User: The target is the CRISPR-associated endoribonuclease Cas2 from Eubacteriales.

Target sequence: MYIVSYDISSDRLRNKIAKLLEGYGRRVQYSVFECEISEKHFQRLRNELSNHLTGSEDAGIRIYDLCGKCEKKIQVIGEMQKNEDEAEEDIFII

Starting nanobody: QVQLVESGGGLVQAGDSLRLSCAASGRTDDIVITAWFRQAPGKEREFVAAINWAIDRTYYADSVRGRFTISKDNAKNTVNLRMNSLKSEDTAIYYCAAMDVALGDEYLYPEKYQYWGQGTQVTVSS

Modelled complex:
């Protein structure tokens, strides 16, 4: 699993990065996504992230490759505010 | 580099079911979104359904929600559209399309897709 965290000052760039990450994972914090995807799809995502940040100032993305054993050790403290857009999502179990 | 081939179209009666298939060949590793569009005579292509291969998420146009189901078969690089409770307004040429990125709502727009099939005719008679 890939954990993607970003710190981006530009509203336009930040929104574009968030929209991109929504196609590859779940938002778990305002600027943190959990991407449970194949290495192939991750390489596509990484290329797209890099392309959008090219020439950008005051923008950074940090990615952690979390192994399956380490995923089970994730702890959540507090409640994450749910987005009102959840009403339109389709959840599909493979 | 990617070829898409649709199959399963035909003539059916209103209320019937039909299953469309889209087989991908070539460099299929690059595909992230596969979608179905349709075009009725004298109309523009409209979005029907899409699937995101990376996260297994599906999307449906309001006009087909609850009647159509999109699914994938990874082993065959195939996307299927099961169409239930067909209506005369579902009559159209159905096109399979694919693109190599998932970005916001771009899956709705035909101009964002790099690969297209030739289409398959679905005709629903009363």
């Amino acid at each position: 699993m890939y954990i993607v965290s970003y710190d981006i000052s530009s509203d336009r760039l930040r929104n574009k990065i968030a929209k991109l990450l929504e196609g590859y994972g779940r938002r778990v914090q305002y600027s943190v996504f959990e991407c449970e995807i194949s290495e192939k799809h991750f390489q596509r995502l990484r290329n797209e992230l890099s392309n959008h940040l090219t020439g950008s100032e005051d923008a950074g993305i940090r990615i952690y490759d979390l192994c399956g054993k380490c995923e089970k050790k994730i702890q959540v403290i507090g409640e994450m505010q749910k987005n009102e857009d959840e009403a339109e999502e389709d959840i599909f179990i493979i | 580099q990617v070829q898409l081939v649709e199959s399963g179209g035909g003539l059916v009666q209103a209320g019937d079911s039909l299953r469309l298939s889209c087989a991908a060949s070539g460099r299929t590793d690059d595909i992230v979104i596969t979608a179905w569009f349709r075009q009725a005579p004298g109309k523009e292509r409209e979005f029907v359904a899409a699937i995101n291969w990376a996260i297994d998420r599906t999307y449906y146009a309001d006009s087909v929600r609850g009647r159509f189901t999109i699914s994938k078969d990874n082993a065959k690089n195939t996307v299927n559209l099961r169409m239930n409770s067909l209506k005369s307004e579902d009559t159209a040429i159905y096109y399979c399309a694919a693109m190599d990125v998932a970005l916001g709502d771009e899956y709705l727009y035909p101009e964002k897709y790099q690969y297209w099939g030739q289409g398959t005719q679905v005709t629903v008679s009363s």

Expert: All structures and outcomes here are a model's predictions, plausible but not measured.

User: The first variant has M99→G and V101→A in the binder's CDR3. M99 has no lasting target contact, while V101 rests against target E48. Which way does binding move?

Expert: Predicted binding deteriorates sharply, and no reliable pose emerges. Alanine may lose the E48 contact, or glycine may loosen the loop. The starting design remains the running best.

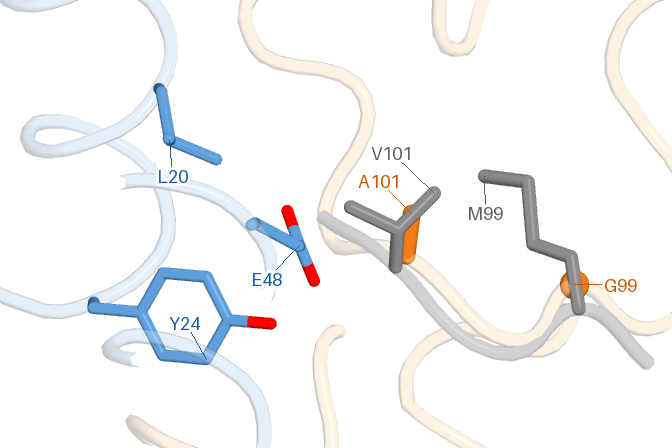
V101→A and M99→G near target L20, Y24 and E48, with old side chains gray, new ones orange and target residues blue. Dashes in these pictures mark polar contacts in a single prediction; the discussion ignores those that don't recur across predictions.

User: Binder I31 grazes target H41, and binder L103 lies against target K16, K19 and L20. Would I31→F with L103→W make a poorer binder?

Expert: No, it is predicted to be about as good, and is not kept. The tryptophan meets target K16, L20 and H52, while binder E106 gains a salt bridge to target K19. A large ring seems tolerated here.

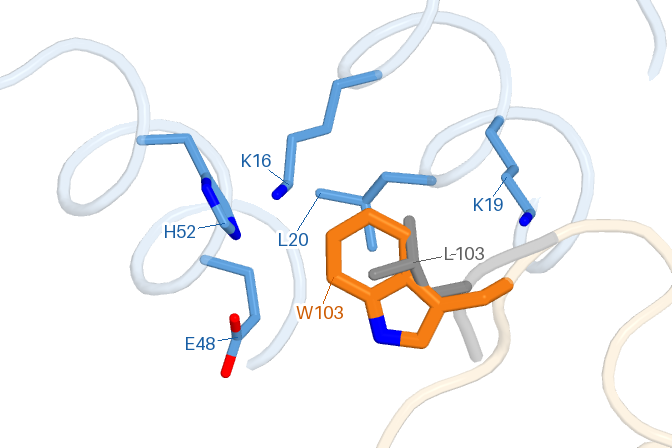
L103→W beside target K16, K19, L20, E48 and H52.

User: In CDR2, A54 touches target H41, and I55 touches target G23 and Y24. Briefly: A54→P with I55→M, and binding?

Expert: The pair is predicted to impair it. Proline adds target Y24 and methionine meets target Y24 and G25, but binder V32 leaves Y24 and binder V101 leaves target E48. The nanobody may sit less snugly.

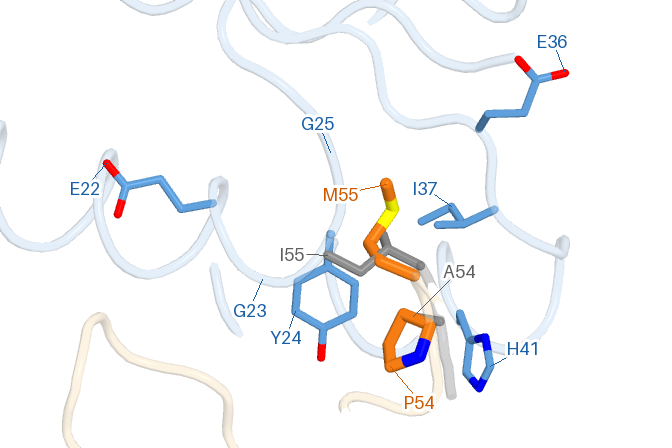
I55→M and A54→P near target G23, Y24, G25 and H41.

User: In CDR1, D29 forms a salt bridge with target K40, and V32 touches target Y24. Would D29→F with V32→I leave binding unaffected?

Expert: No, predicted binding drops steeply, with no dependable pose. Losing the charge pair or crowding Y24 could be responsible.

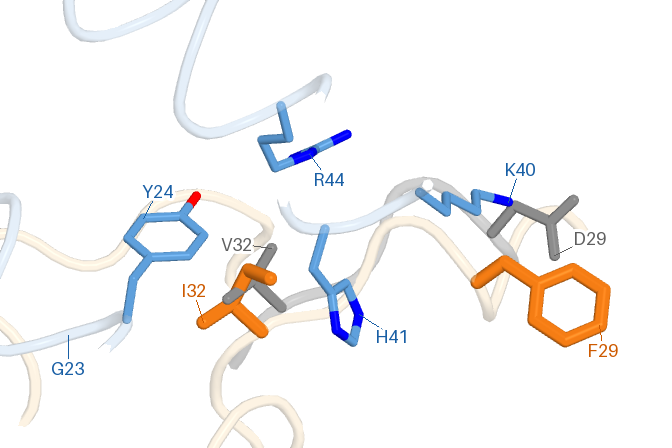
V32→I and D29→F near target Y24, K40 and R44.

User: Binder V101 touches target E48, and binder L103 touches target K16, K19 and L20. Is the variant with V101→L and L103→Y worse than the running best?

Expert: No, it is predicted to bind better, and becomes the running best. Leucine reaches target R44 as well as E48. Tyrosine preserves the old packing and adds hydrogen bonds to target E48 and H52. A ring with a polar tip probably suits this partly greasy, partly polar patch, though either substitution could supply the gain.

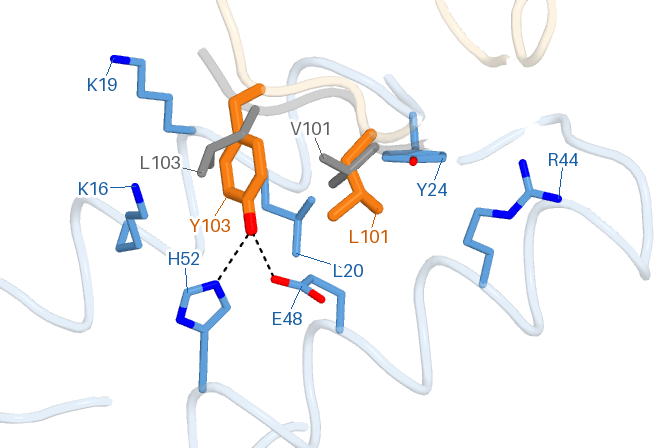
L103→Y and V101→L among target K16, K19, L20, R44, E48 and H52.

User: Binder Y103 now makes those contacts, and binder G104 shares a backbone hydrogen bond with target K19. Characterise the outcome of Y103→E with G104→K.

Expert: Greatly impaired binding is predicted. Glutamate pairs with target K16 and lysine with target E22, but the tyrosine's hydrogen bonds vanish, as do binder D30's bonds to target R44. The new salt bridges probably cannot repay those losses.

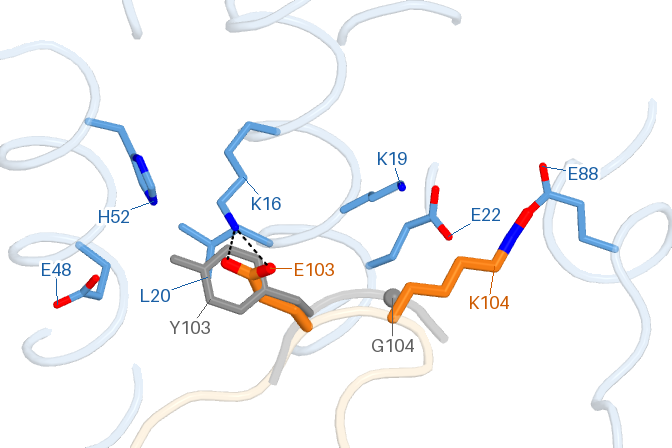
Y103→E and G104→K near target K16, K19, L20 and E22.

User: Binder A102 nestles against target G23 and Y24, its backbone bonding to Y24, while binder Y103 bonds to target E48 and H52. Which direction does binding take with A102→D and Y103→V?

Expert: Far downward in the prediction, with no trustworthy pose. Aspartate may bury a charge in a tight spot, and valine lacks tyrosine's reach and hydroxyl.

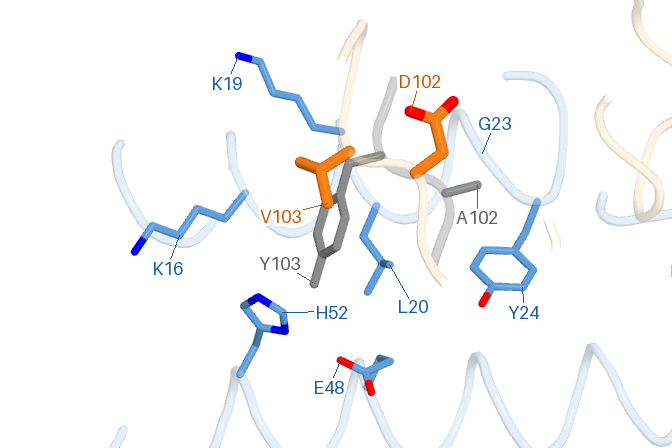
Y103→V and A102→D near target G23, Y24, E48 and H52.

User: Binder I31 now grazes target R44, and binder L101 lies against target R44 and E48. Suppose I31→L and L101→S were present. Would the binder be poorer?

Expert: Yes, it is predicted to be much poorer. The backbone of binder L31 bonds to target H41, but serine hardly reaches E48, and binder V32 and A102 both lose target Y24. A larger nonpolar residue at 101 may help seat the neighbouring contacts.

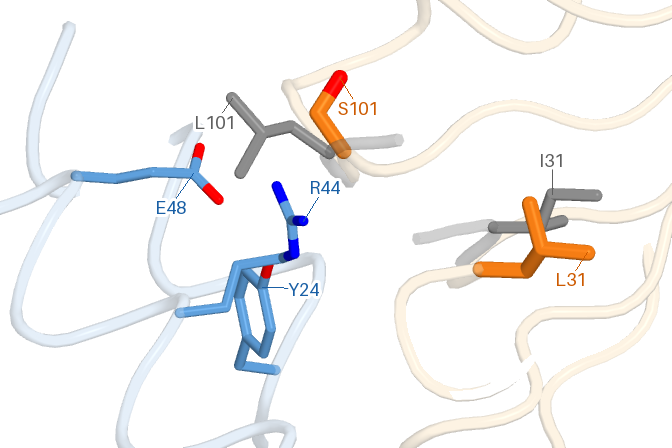
L101→S and I31→L near target Y24, R44 and E48.

User: Binder Y59 brushes target D90, and binder D105 forms a salt bridge with target K19. Briefly: Y59→W with D105→P?

Expert: Modelled binding suffers badly, and the pose is uncertain. Proline removes the charge and may distort CDR3, though tryptophan's bulk could also contribute.

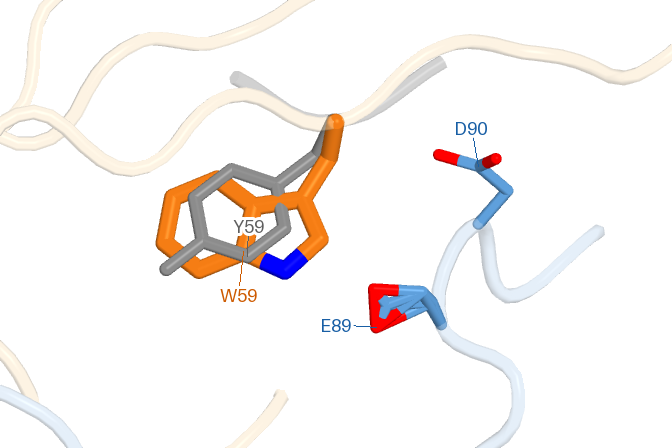
Y59→W beside target E89 and D90.

User: Binder I55 touches target Y24, and binder Y103 bonds to target E48 and H52. Is it true that I55→G with Y103→F would leave binding unaffected?

Expert: No, expected binding falls a long way, without a credible pose. Glycine has no side chain to offer Y24, and phenylalanine lacks the bonding hydroxyl. Either loss might matter.

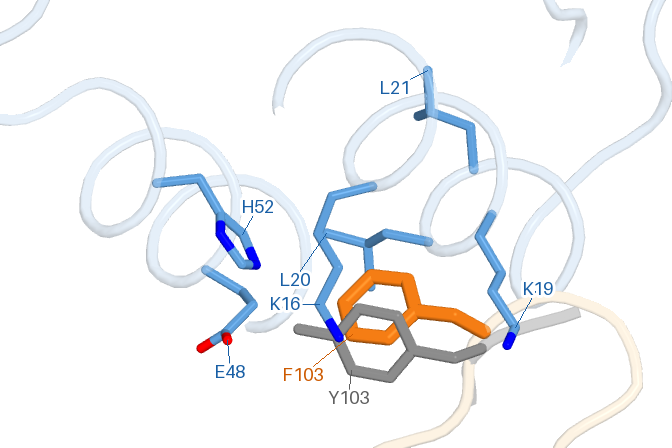
Y103→F, laid onto the earlier design's pose, near target L20, E48 and H52.

User: Binder I55 touches target Y24, while binder L108 just reaches target F92. Is the variant with I55→N and L108→F worse than the running best?

Expert: Yes, it is predicted to be worse. Asparagine trades the Y24 packing for a hydrogen bond to the backbone of target G23, and phenylalanine finds no lasting contact. Binder A102 also loses its bond to Y24, suggesting that a looser hold on this ring is costly.

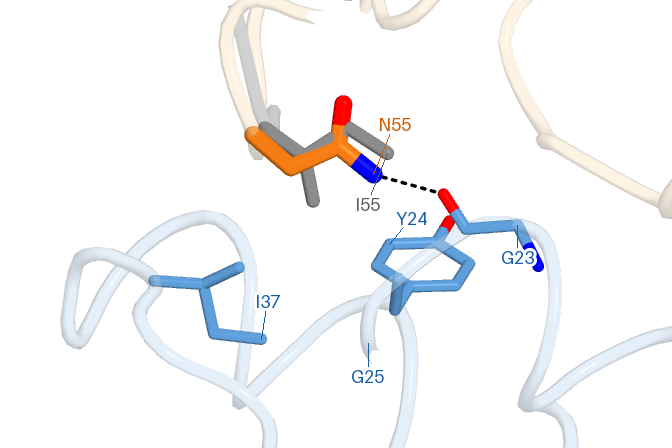
I55→N near target G23, Y24, G25 and I37.

User: Binder N52 hydrogen-bonds to the backbone of target G23, and binder Y103 to target E48 and H52. Characterise the outcome of N52→K with Y103→F.

Expert: Severely impaired binding is predicted, with no settled pose. Lysine is probably too long to reproduce asparagine's bond, and the hydroxyl is again missing. Their effects cannot be separated.

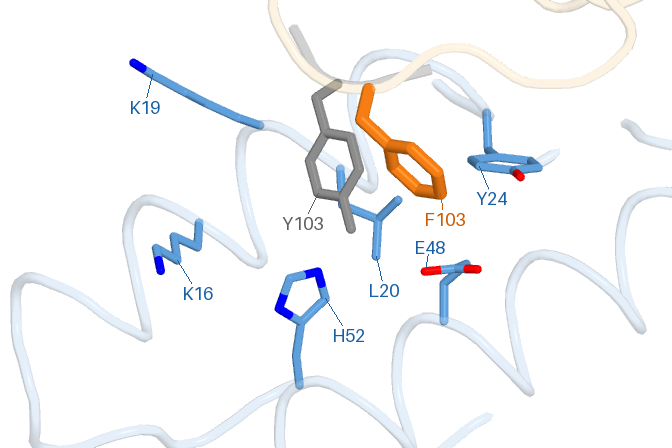
Y103→F near target K16, K19, L20, E48 and H52.

User: Binder T58 has no persistent target contact, and binder D100 only skims target Y24 and R44. Which way does binding go with T58→L and D100→T?

Expert: Upward: predicted binding improves, and both substitutions join the running best. Leucine grazes target F92 and threonine grazes Y24. Such faint contacts do not explain the gain.

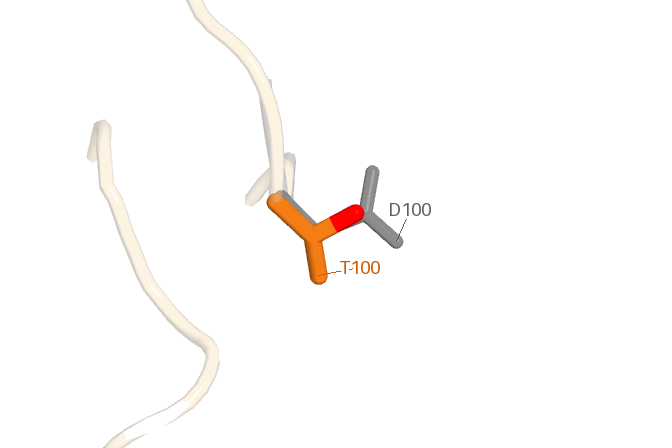
D100→T, with no target residue close enough to draw.

User: Binder A54 now rests against target Y24 and H41, and binder L101 against target E48. Would A54→T with L101→P make a poorer binder?

Expert: Yes, a far poorer one is predicted, and it cannot be placed reliably. Branched threonine may fit badly, or proline may bend CDR3 away from its contacts.

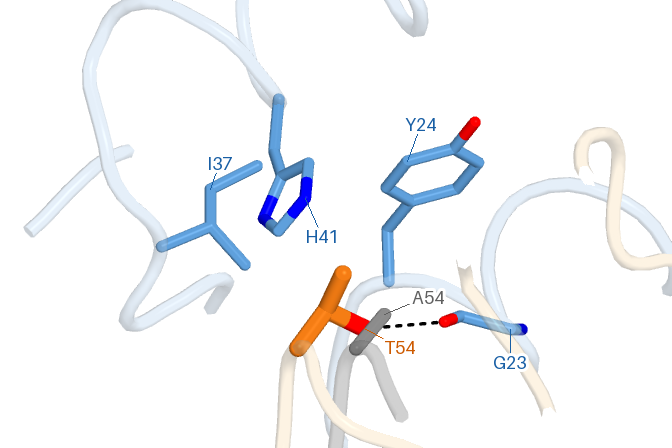
A54→T near target G23, Y24, I37 and H41.

User: Binder D56 touches target I94, and binder G104 has its backbone bond to target K19. Briefly: D56→P with G104→H?

Expert: Essentially no predicted effect, so neither is kept. Proline loses I94, while histidine retains the backbone bond and touches target E22. Binder R57 gains bonds to the backbones of target E22 and G25. Gains and losses may cancel.

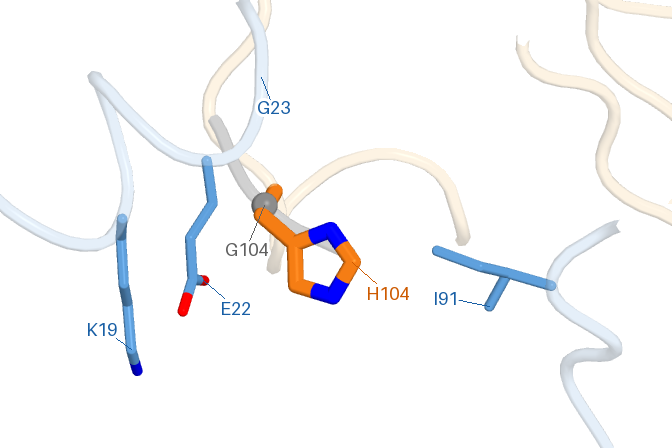
G104→H near target K19, E22, G23 and I91.

User: Binder N52 bonds to target G23, and binder A54 touches target Y24 and H41. Would N52→A with A54→S leave binding unaffected?

Expert: No, computed binding drops heavily, leaving no convincing pose. Alanine cannot make asparagine's side-chain hydrogen bond, and serine may be too polar for its niche.

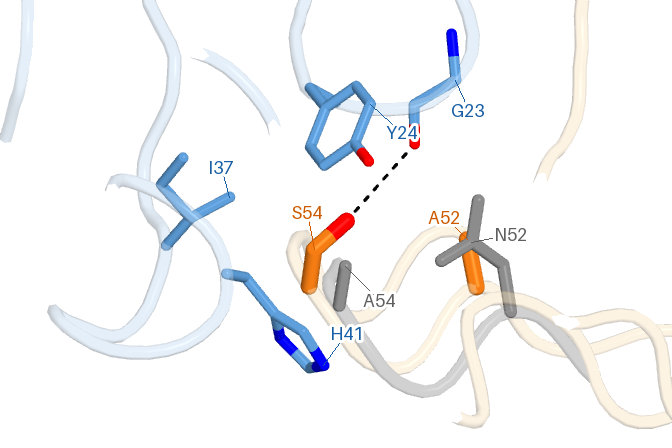
A54→S and N52→A near target G23, Y24, I37 and H41.

User: Binder W53 brushes target H41, and binder G104 meets target K19 through its backbone. Is the variant with W53→F and G104→K worse than the running best?

Expert: No, it is predicted to be better, and both substitutions are kept. Phenylalanine still only brushes H41. Lysine retains the backbone bond, lies along target K19 and E22, and forms salt bridges with target E22, D85 and E88, although binder D105 loses its bridge to K19. Matching this acidic cluster probably helps, but the lysine is never tested alone. Its earlier poor showing may reflect the accompanying Y103→E.

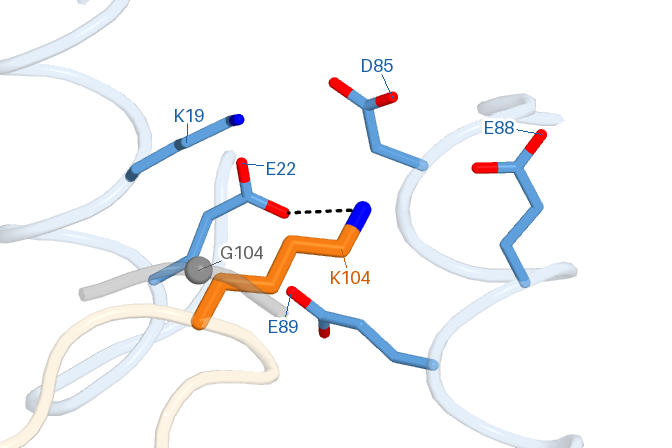
G104→K near target K19, E22, D85 and E88.

User: Which design is best overall, and what does this target want?

Expert: The best carries W53→F, T58→L, D100→T, V101→L, L103→Y and G104→K. It is predicted to bind far better than the start, with moderate confidence in its interface.

Its sequence: QVQLVESGGGLVQAGDSLRLSCAASGRTDDIVITAWFRQAPGKEREFVAAINFAIDRLYYADSVRGRFTISKDNAKNTVNLRMNSLKSEDTAIYYCAAMTLAYKDEYLYPEKYQYWGQGTQVTVSS

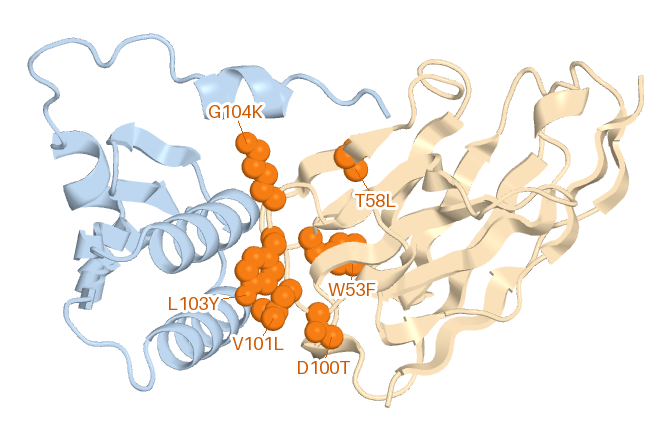
The whole final complex, with the target pale blue, the binder pale orange and side chains that differ from the start as orange spheres.

In the binder's CDR3, the predictions favor leucine at 101 against target E48, a small alanine at 102 against target G23 and Y24, and a positive side chain at 104 facing target E22, D85 and E88. At 103 they favor tyrosine, which covers target K16, K19 and L20 while bonding to target E48 and H52.

Elsewhere, they favor keeping binder N52 for its bond to target G23, the nonpolar binder residues V32, A54 and I55 around target Y24, and acidic binder D30 opposite target R44.

They argue against shrinking binder residue 101 or 55, charging 102, replacing N52, stripping the ring or hydroxyl from Y103, or placing proline at 101 or 105. Since every variant changes two residues, each single-position preference remains an inference.